Side-chain variants of a minibinder against an actinomycete asparaginase

A binder for this site on an asparaginase from Actinomycetes faces a surface of mixed chemistry. Charged and hydrogen-bonding groups on helices, a strand and loops lie among a few nonpolar side chains, and any polar group that is covered gives up water and needs a new partner. The structures and binding effects described here were all predicted by computation, and none was measured.

Target sequence: MPVAVLTTGGTIASGRSCDGRISPLARGAISHLIGPDVLVRDVMAIDSSTMSLQRMTSLRNAVTEVLDDPDTDAVVILHGTDTLEETAMFLDLFHDDPRPVVVTGAQRPADHPDPDGPHNISFAIQAARSADSREQGVLIAFGGQLLAARGARKAHTTQLDAYRQYAPAAQRPAALPWHPTIGQQRVDIVALYPGADRTHIDASVSAGARGIILDAMGSGNANPNILGAVSDCILRGVAVVVTSRVPDGVVEPVYGGSGGGHDLIAAGAIASPWLRAAQARIQLAALLACGAERDQMVDAFAEARDPVAPR

Starting design, a minibinder of 70 residues: MRRTFRAGHSELNAYVYKLKDGTYVVFLNILFRDKDGEQVSELIDLIVKEEDVEKVIEAGEEIVKELNKQ

Co-folded model of the target and the binder:
């Protein structure tokens, strides 16, 4: 049963040549797996820090192409870790196929004395072939763990088990209809901190942002100057989603006064109780491309029924 | 619509989608080898009128032919 392995570059696909250049060694790391049941296709050759919504769209084009073949059993994607969770979320939002897509990467380059890439690739292929992975959407296989794409994050810069499942839904949401112009939906992330003012929000709007993710303080709190900017965004039809710079826990914007989270929601912002800025941005871009109304966006961000259970 | 074109180590994968306003978005995904022999990829995406879709794909094919000559 063929598994399609799609490569994008990154640490998992690289090693050093004798002149110090990065070379594509991923094929060597999986050479013993190549055969009639494992088919490798190079889609792009980038560092994941240079990923964009347009490049995520290009990757999805390749995924849907290989899944148009009914003999393809599953897809595995080799991806750099810098933006792996954004790409996985992007793919998951539109994935309407029972066959799994499993994304993996590596913390160590292929020429490291003890590389983690070969184990992660082997584990991802095994997970892709498992009946338990069917109808589960896009999964992240990393460091011996298998996680749903939605609500996953890279939680450590160097640990081999770097990913955590933050907020799994009780049931995976229905896929959104595909819109190939998602890459034209500018959504900016604006980080808040003590003394932050509206400068970066205003700059984002001037640059054509259709949405803003506020990476706010505590449980979605800001200040009066930020509240003023949010009110202006809402009047202009710019969507504002409020999440938190705190990595774990539900975001419940209940504090009133002084531009607290309650005030932001009352002004028309949308709470993101579960998704943090990286994945919230991807979801907002997708919803804007779909032409979602405010109440549809509220429902999309509120969707999580299981308690968060850190492991 | 999808179209693949190959010349040596260079490859175009073109994807075309019709939009609601009657225009089209064309994705040109190009894989090639640089002067040092390393695999490189570029993405070009354009919104064009229906009459220009074939011209954009043909321009992508010419780019792949030129990259293969280098």
């Amino acid at each position: 049963m063929p598994v399609a392995v799609l490569t994008t570059g990154g640490t998992i696909a690289s090693g050093r040549s004798c002149d110090g250049r990065i070379s594509p060694l991923a094929r060597g790391a999986i050479s013993h797996l190549i055969g009639p049941d494992v088919l490798v296709r190079d889609v792009m050759a980038i560092d994941s820090s240079t990923m964009s919504l347009q490049r995520m769209t290009s990757l999805r084009n390749a995924v849907t192409e290989v899944l148009d073949d009914p003999d393809t059993d599953a897809v595995v994607i080799l991806h750099g870790t810098d933006t792996l969770e954004e790409t996985a979320m992007f793919l998951d939002l539109f994935h309407d196929d029972p066959r799994p897509v499993v994304v993996t990467g590596a913390q160590r380059p292929a020429d490291h004395p003890d590389p983690d890439g070969p184990h992660n690739i082997s584990f991802a292929i095994q997970a892709a072939r498992s009946a338990d992975s069917r109808e589960q959407g896009v999964l992240i296989a990393f460091g011996g763990q298998l996680l749903a794409a939605r609500g996953a994050r890279k939680a450590h810069t160097t640990q081999l088990d770097a990913y955590r499942q933050y907020a799994p839904a009780a049931q995976r949401p229905a896929a959104l209809p595909w819109h190939p112009t998602i890459g034209q939906q500018r959504v900016d992330i604006v980080a808040l901190y003590p003394g932050a003012d509206r400068t970066h929000i205003d700059a984002s709007v001037s640059a054509g942002a259709r949405g803003i993710i506020l990476d706010a303080m505590g449980s979605g709190n800001a200040n009066p100057n930020i509240l003023g900017a949010v009110s202006d965004c809402i009047l202009r039809g710019v969507a504002v989603v409020v999440t938190s710079r705190v990595p774990d826990g539900v975001v419940e914007p209940v504090y009133g006064g002084s531009g607290g989270g309650h005030d932001l929601i009352a002004a028309g912002a949308i709470a993101s109780p579960w998704l943090r800025a990286a994945q919230a941005r991807i979801q907002l871009a997708a919803l804007l491309a779909c032409g979602a109304e405010r109440d549809q966006m509220v429902d999309a961000f509120a969707e999580a029924r299981d308690p968060v259970a850190p492991r | 619509m999808r179209r693949t074109f190959r010349a040596g180590h260079s490859e175009l994968n073109a994807y075309v989608y019709k939009l609601k306003d009657g225009t089209y978005v064309v994705f040109l995904n190009i894989l090639f080898r640089d002067k040092d022999g390393e695999q490189v990829s570029e993405l070009i995406d354009l919104i064009v009128k229906e009459e220009d879709v074939e011209k954009v794909i043909e321009a992508g094919e010419e780019i792949v032919k030129e990259l293969n000559k280098q």

Each trial was made from the running best, initially the starting design, and compared with it. All mutations were in the binder.

Trial 1 combined Y17->V and F27->V. Y17, on the binder's second strand, hydrogen-bonded to target N61 and lay against N61, W178 and P180, while F27, on the third strand, touched target T57 and P180. The variant ranked far lower and was set aside. It could not be placed reliably on the target. Two short valines probably could not span the surface that the rings had covered, although the effect of each was not separated.

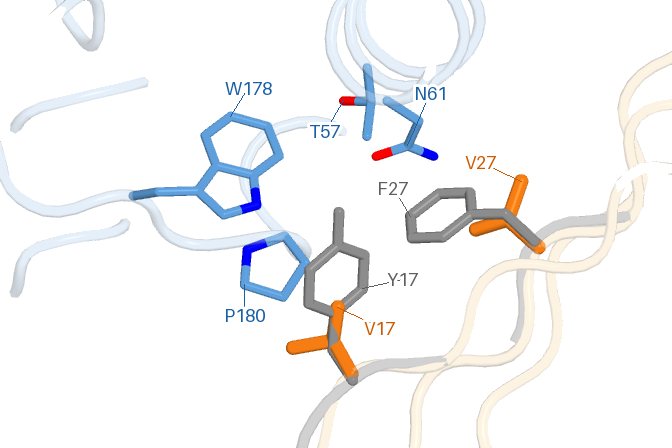
Y17->V and F27->V laid onto the earlier pose, with old side chains in gray, new ones in orange, and target T57, N61, W178 and P180 in blue. Throughout, dashed lines are the polar contacts of just the one model drawn; the description keeps to bonds found in a majority of the models.

Trial 2 paired N29->A with S41->E. N29, on the third strand, formed hydrogen bonds with target S58 and the backbone of target V43. S41, on the fourth, touched target M44 and hydrogen-bonded to the backbone of target A45. Predicted binding was greatly reduced. No dependable model of the complex emerged. Alanine cannot make the amide's hydrogen bonds, and glutamate may be too long and too charged for the serine's place, so either mutation could have been responsible.

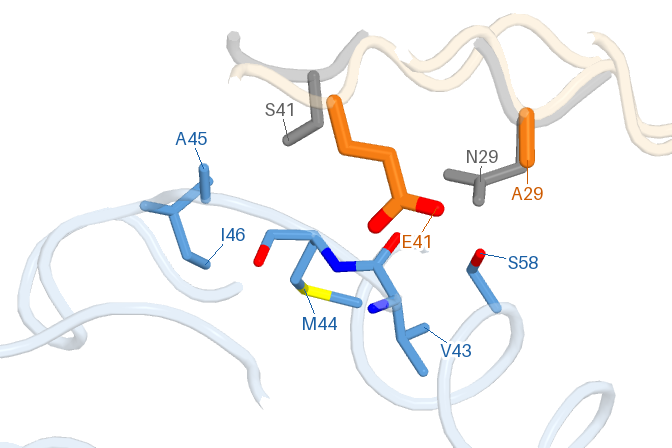
N29->A and S41->E laid onto the earlier pose, beside target V43, M44, A45, I46 and S58.

In trial 3, F27->N replaced the ring that rested on target T57 and P180. This design ranked higher and became the running best. N27 lay against target S58, and binder D45 gained contact with target Q54. Binder N13 lost its hydrogen bond to target R41, and binder L43 no longer touched target S58. A small amide plausibly suited this polar stretch of helix better than a phenyl ring, which offers little to nearby hydroxyl groups.

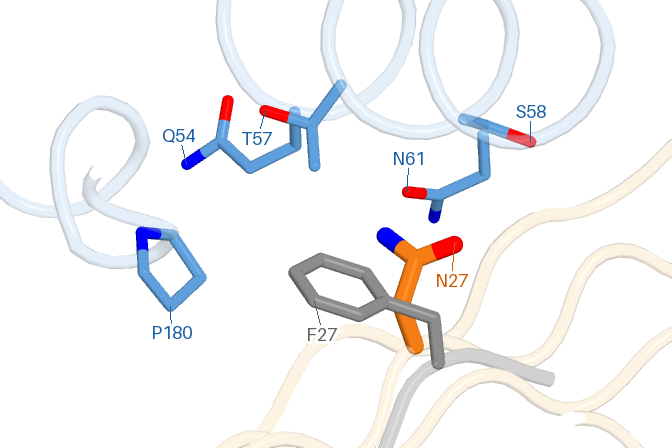
F27->N with target Q54, T57, S58, N61 and P180.

Trial 4 introduced R2->P and N13->L. R2, on the first strand, lay against target E65 and formed a salt bridge with target D68, whereas N13, on the second, now only grazed target R41. The pair was predicted to be very harmful. P2 still touched target E65, but the salt bridge was gone, as was the hydrogen bond from binder Y15 to that glutamate. L13 remained marginal, and target R41 gained both a salt bridge with binder E11 and a like-charged neighbor in binder R6. Losing the arginine's charge and putting proline in a strand are plausible causes, though neither mutation was tested alone.

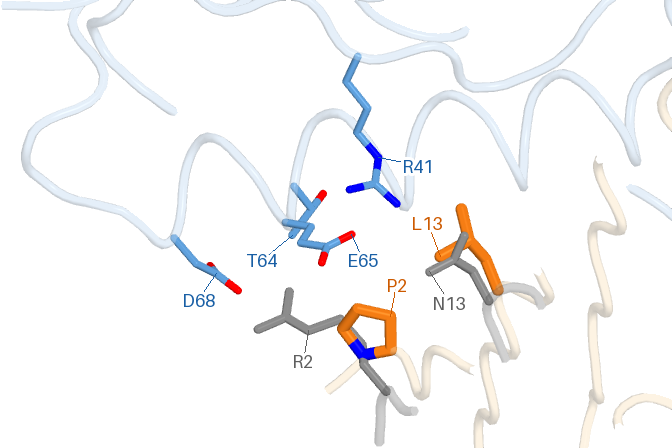
R2->P and N13->L with target R41, T64, E65 and D68.

Trial 5 joined L31->I, on the third strand, with E38->K, on the fourth. L31 had contacted target D42 and M44, and E38 had rested against target I22. The variant ranked lower. I31 touched target D42 and V43 but no longer M44, and K38 had no lasting partner. Moving the branch nearer the backbone may have cost a useful nonpolar contact with the methionine, but this trial alone could not apportion the loss.

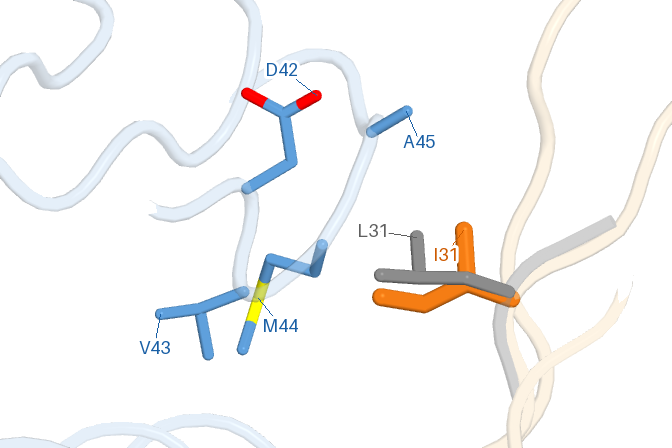
L31->I with target D42, V43, M44 and A45.

Trial 6 made the mutation N27->L, at the residue lying against target S58. Predicted binding was sharply reduced, and the binder had no well-defined placement. Leucine is close to asparagine in size but has no hydrogen-bonding side-chain groups, which suggests that the amide's polarity mattered here, beyond its being smaller than phenylalanine.

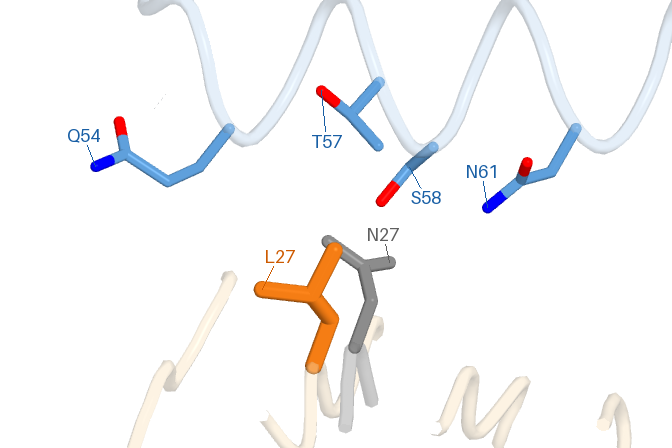
N27->L with target Q54, T57, S58 and N61.

In trial 7, V40->E altered a fourth-strand residue that only brushed target A45. The mutation was predicted to be harmless but brought no gain, and it was not kept. E40 made the same glancing contact, so its charge could probably remain in water.

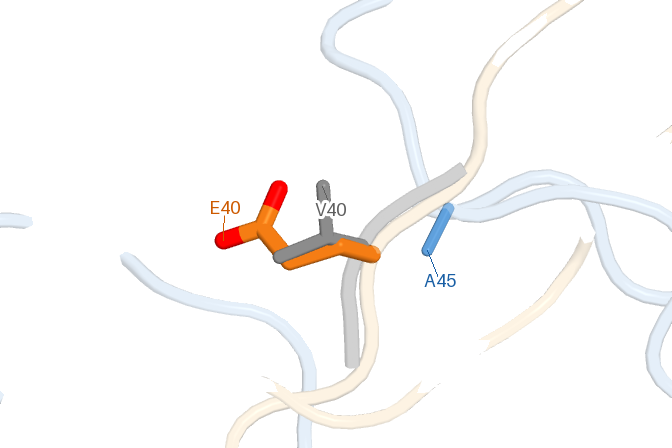
V40->E with target A45.

Trial 8 combined E11->Q with E38->K. E11, on the second strand, had no persistent contact with the target, and E38 touched target I22. The design ranked lower. Q11 skimmed target D42, and K38 skimmed target R21 and I22. Binder S41 gained a backbone hydrogen bond with target R55, while binder R33 came close to the like charge of target R21. Both mutations made the binder more positive, which may have been unfavorable beside these arginines.

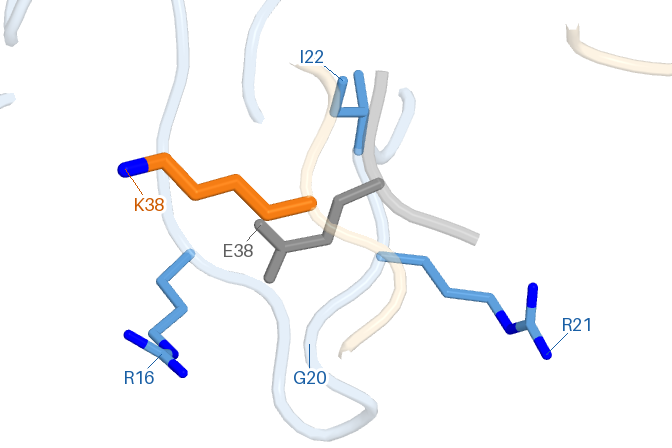
E38->K with target R16, G20, R21 and I22.

Trial 9 tested Y17->I, replacing the tyrosine that hydrogen-bonded to target N61 and covered N61, W178 and P180. Predicted binding was reduced. Of those partners, I17 retained only P180. Isoleucine apparently preserved some nonpolar contact but lacked the reach and the hydroxyl needed for the rest.

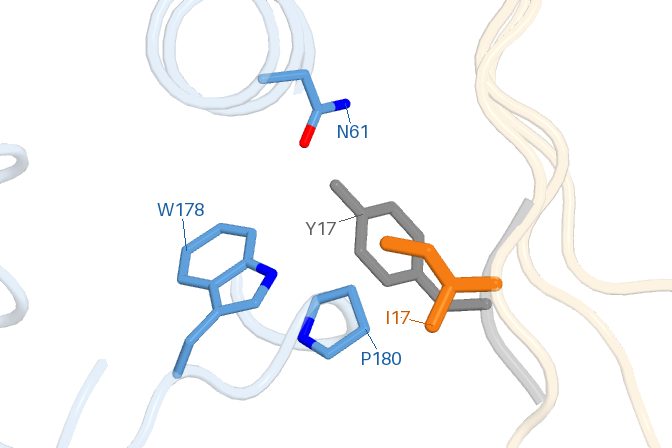
Y17->I with target N61, W178 and P180.

Trial 10 applied E38->K by itself, removing the glutamate next to target I22. Predicted binding was essentially unchanged, and the running best stayed. K38 made no consistent contact, and binder Y15 gained a hydrogen bond to target R41. This tolerance suggests that the losses in trials 5 and 8 came from L31->I and E11->Q, either alone or in combination with the lysine.

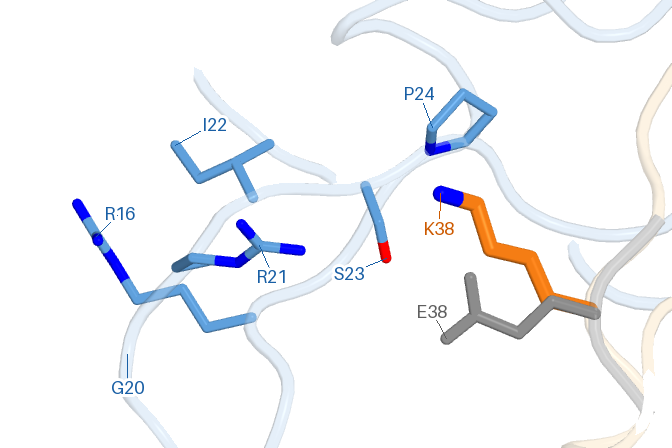
E38->K with target R16, G20, R21, I22, S23 and P24.

In trial 11, L31->W changed the leucine that sat against target D42 and M44. The variant ranked far lower, with no trustworthy bound arrangement. The indole was probably too bulky for the space. Together with the isoleucine variant, this implied that shape counted for more at this position than nonpolar character alone.

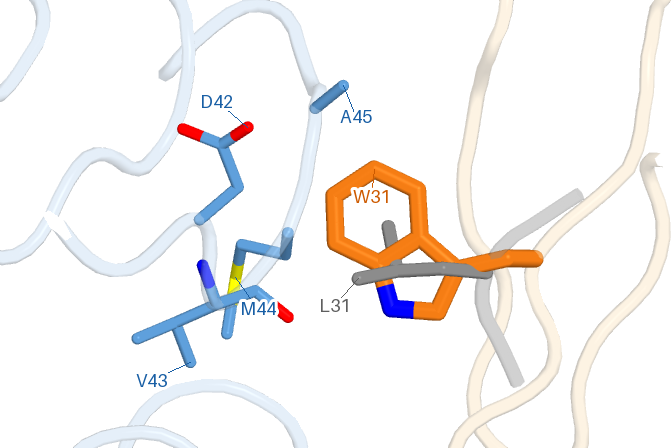
L31->W with target D42, V43, M44 and A45.

Trial 12 brought together Y15->A and L43->V. Y15, on the second strand, lay on target N61 and hydrogen-bonded to target E65, and L43, on the fourth, contacted target Q54 and R55. Predicted binding was greatly improved, and both mutations joined N27 in the new running best. Binder A15 still touched target N61, and binder V43 kept the leucine's partners. Elsewhere, binder N27 reached target T57, binder S41 gained a backbone hydrogen bond with target R55, and binder E42 formed a salt bridge with the same arginine. Smaller side chains may have let the strands settle closer to the target helix, outweighing the tyrosine's lost hydrogen bond. Neither mutation could be credited individually.

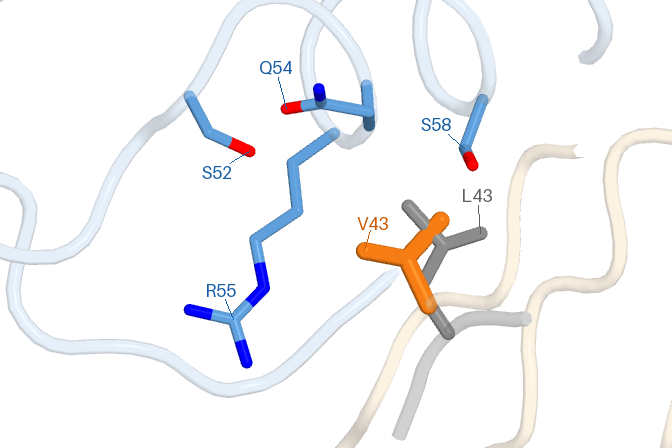
L43->V with target S52, Q54, R55 and S58.

Trial 13 made two fourth-strand mutations, Q39->S and S41->I. Q39 rested on target A45, while S41 touched target M44, hydrogen-bonded to the backbone of target A45 and had its backbone hydrogen bond with target R55. The combination was predicted to be severely harmful, and the complex could not be modelled with confidence. As in trial 2, a larger residue had displaced the serine, suggesting a tight site that suits a small hydroxyl group. Both trials, however, included a second mutation.

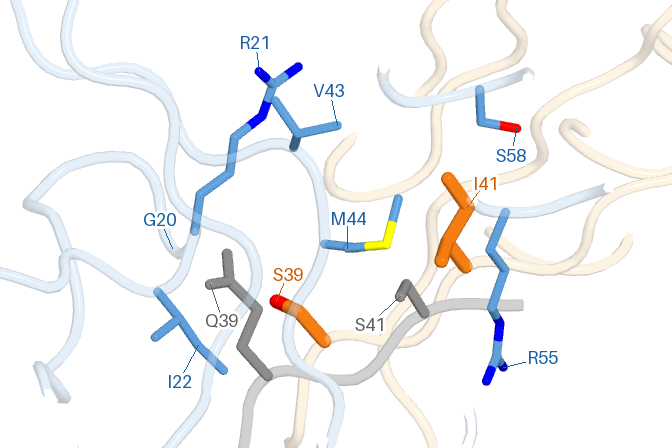
Q39->S and S41->I with target G20, R21, I22, V43, M44, R55 and S58.

Trial 14 introduced D45->F farther along the same strand, where the aspartate touched target Q54 and formed backbone and side-chain hydrogen bonds with target Q184. The design ranked far lower. Its position on the target was uncertain. A phenyl ring cannot reproduce the carboxylate's hydrogen bonding and may also have crowded the two glutamines.

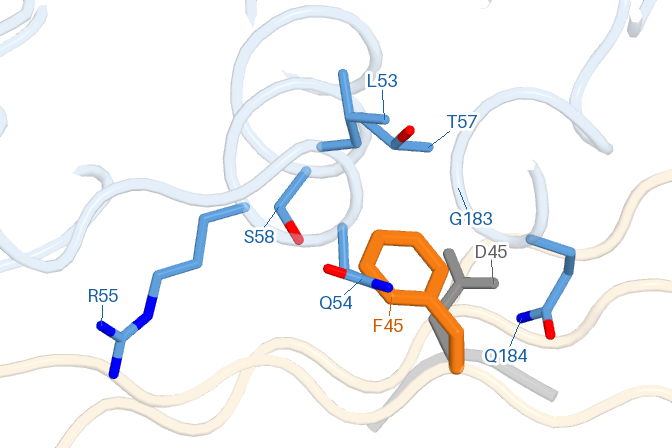
D45->F laid onto the earlier pose, beside target L53, Q54, R55, T57, S58, G183 and Q184.

Trial 15 exchanged two fourth-strand acids for amides, E38->Q and E42->Q. By this stage E38 had no stable target contact, and E42 held the salt bridge with target R55. Predicted binding was much reduced. Q38 remained unengaged, and Q42 scarcely reached the arginine. Binder R2 shifted from target E65 to N61 and T64, and binder Y17 gained a hydrogen bond to target W178 but no longer lay closely against target N61. Loss of the salt bridge is the likeliest explanation, given the earlier tolerance at binder position 38, although E42->Q was not isolated.

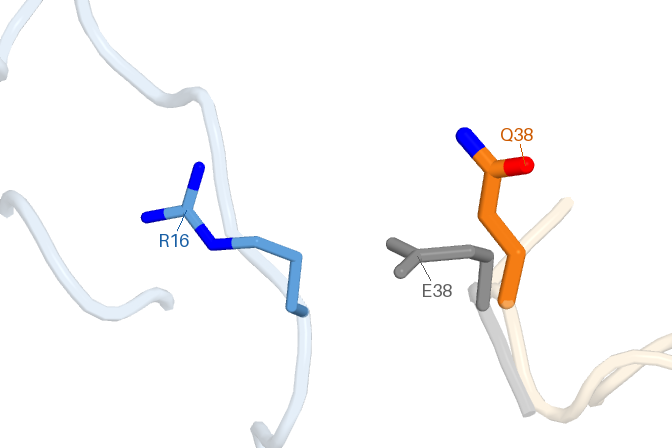
E38->Q with target R16.

Trial 16 combined Y17->L with V25->E. Y17 still hydrogen-bonded to target N61 and contacted N61, W178 and P180, and V25, on the third strand, sat against target P180 and T181. The variant ranked far lower and gave no reliable bound structure. Leucine presumably shared the shortcomings of isoleucine at position 17, and glutamate may have added the cost of burying a charge against proline.

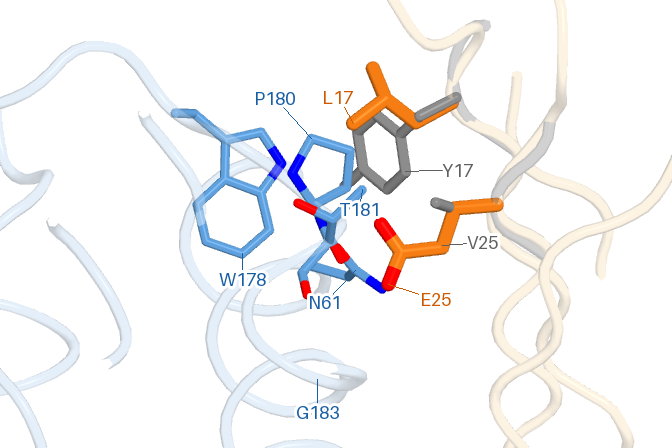
Y17->L and V25->E laid onto the earlier pose, beside target N61, W178, P180, T181 and G183.

The best design overall was that of trial 12, carrying Y15->A, F27->N and L43->V. It ranked far higher than the start, and its interface was predicted with confidence.

Final sequence: MRRTFRAGHSELNAAVYKLKDGTYVVNLNILFRDKDGEQVSEVIDLIVKEEDVEKVIEAGEEIVKELNKQ

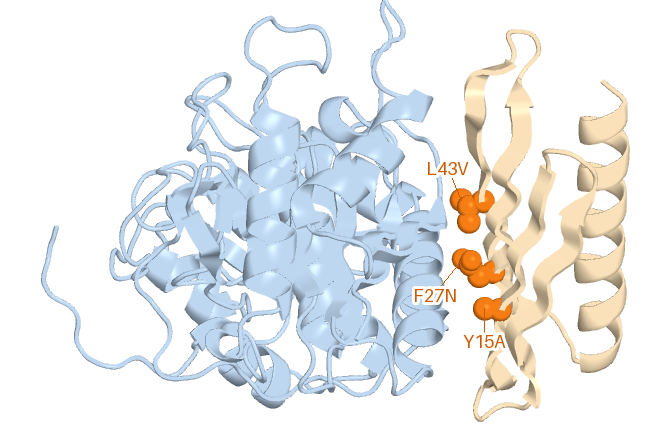
The whole final complex, with the target in pale blue, the binder in pale orange and side chains that differ from the start as orange spheres.

Along the target helix bearing Q54 to D68, the predictions favored compact side chains and matched polar groups. Binder position 27 did best as asparagine, which in the final model hydrogen-bonded to target S58, N61 and the backbone of Q54. Alanine at 15 and valine at 43 were favored as a pair. Binder R2 and E42 supplied opposite charges for target D68 and R55, respectively, though the evidence for each came from double mutations.

Around target W178 to Q184, the predictions favored tyrosine at binder position 17 and aspartate at 45, with the nonpolar binder residues L19, V25 and I47 completing the contact. Near target D42 to A45, they favored leucine at 31 and, less certainly, small polar residues able to bond to the target backbone, asparagine at 29 and serine at 41. Binder positions 38 and 40 each tolerated a change of charge. The predictions argued against aliphatic residues at 17 or 27 and large rings at 31 or 45, and against combinations that removed a salt bridge, enlarged residue 41 or placed a charge against target P180.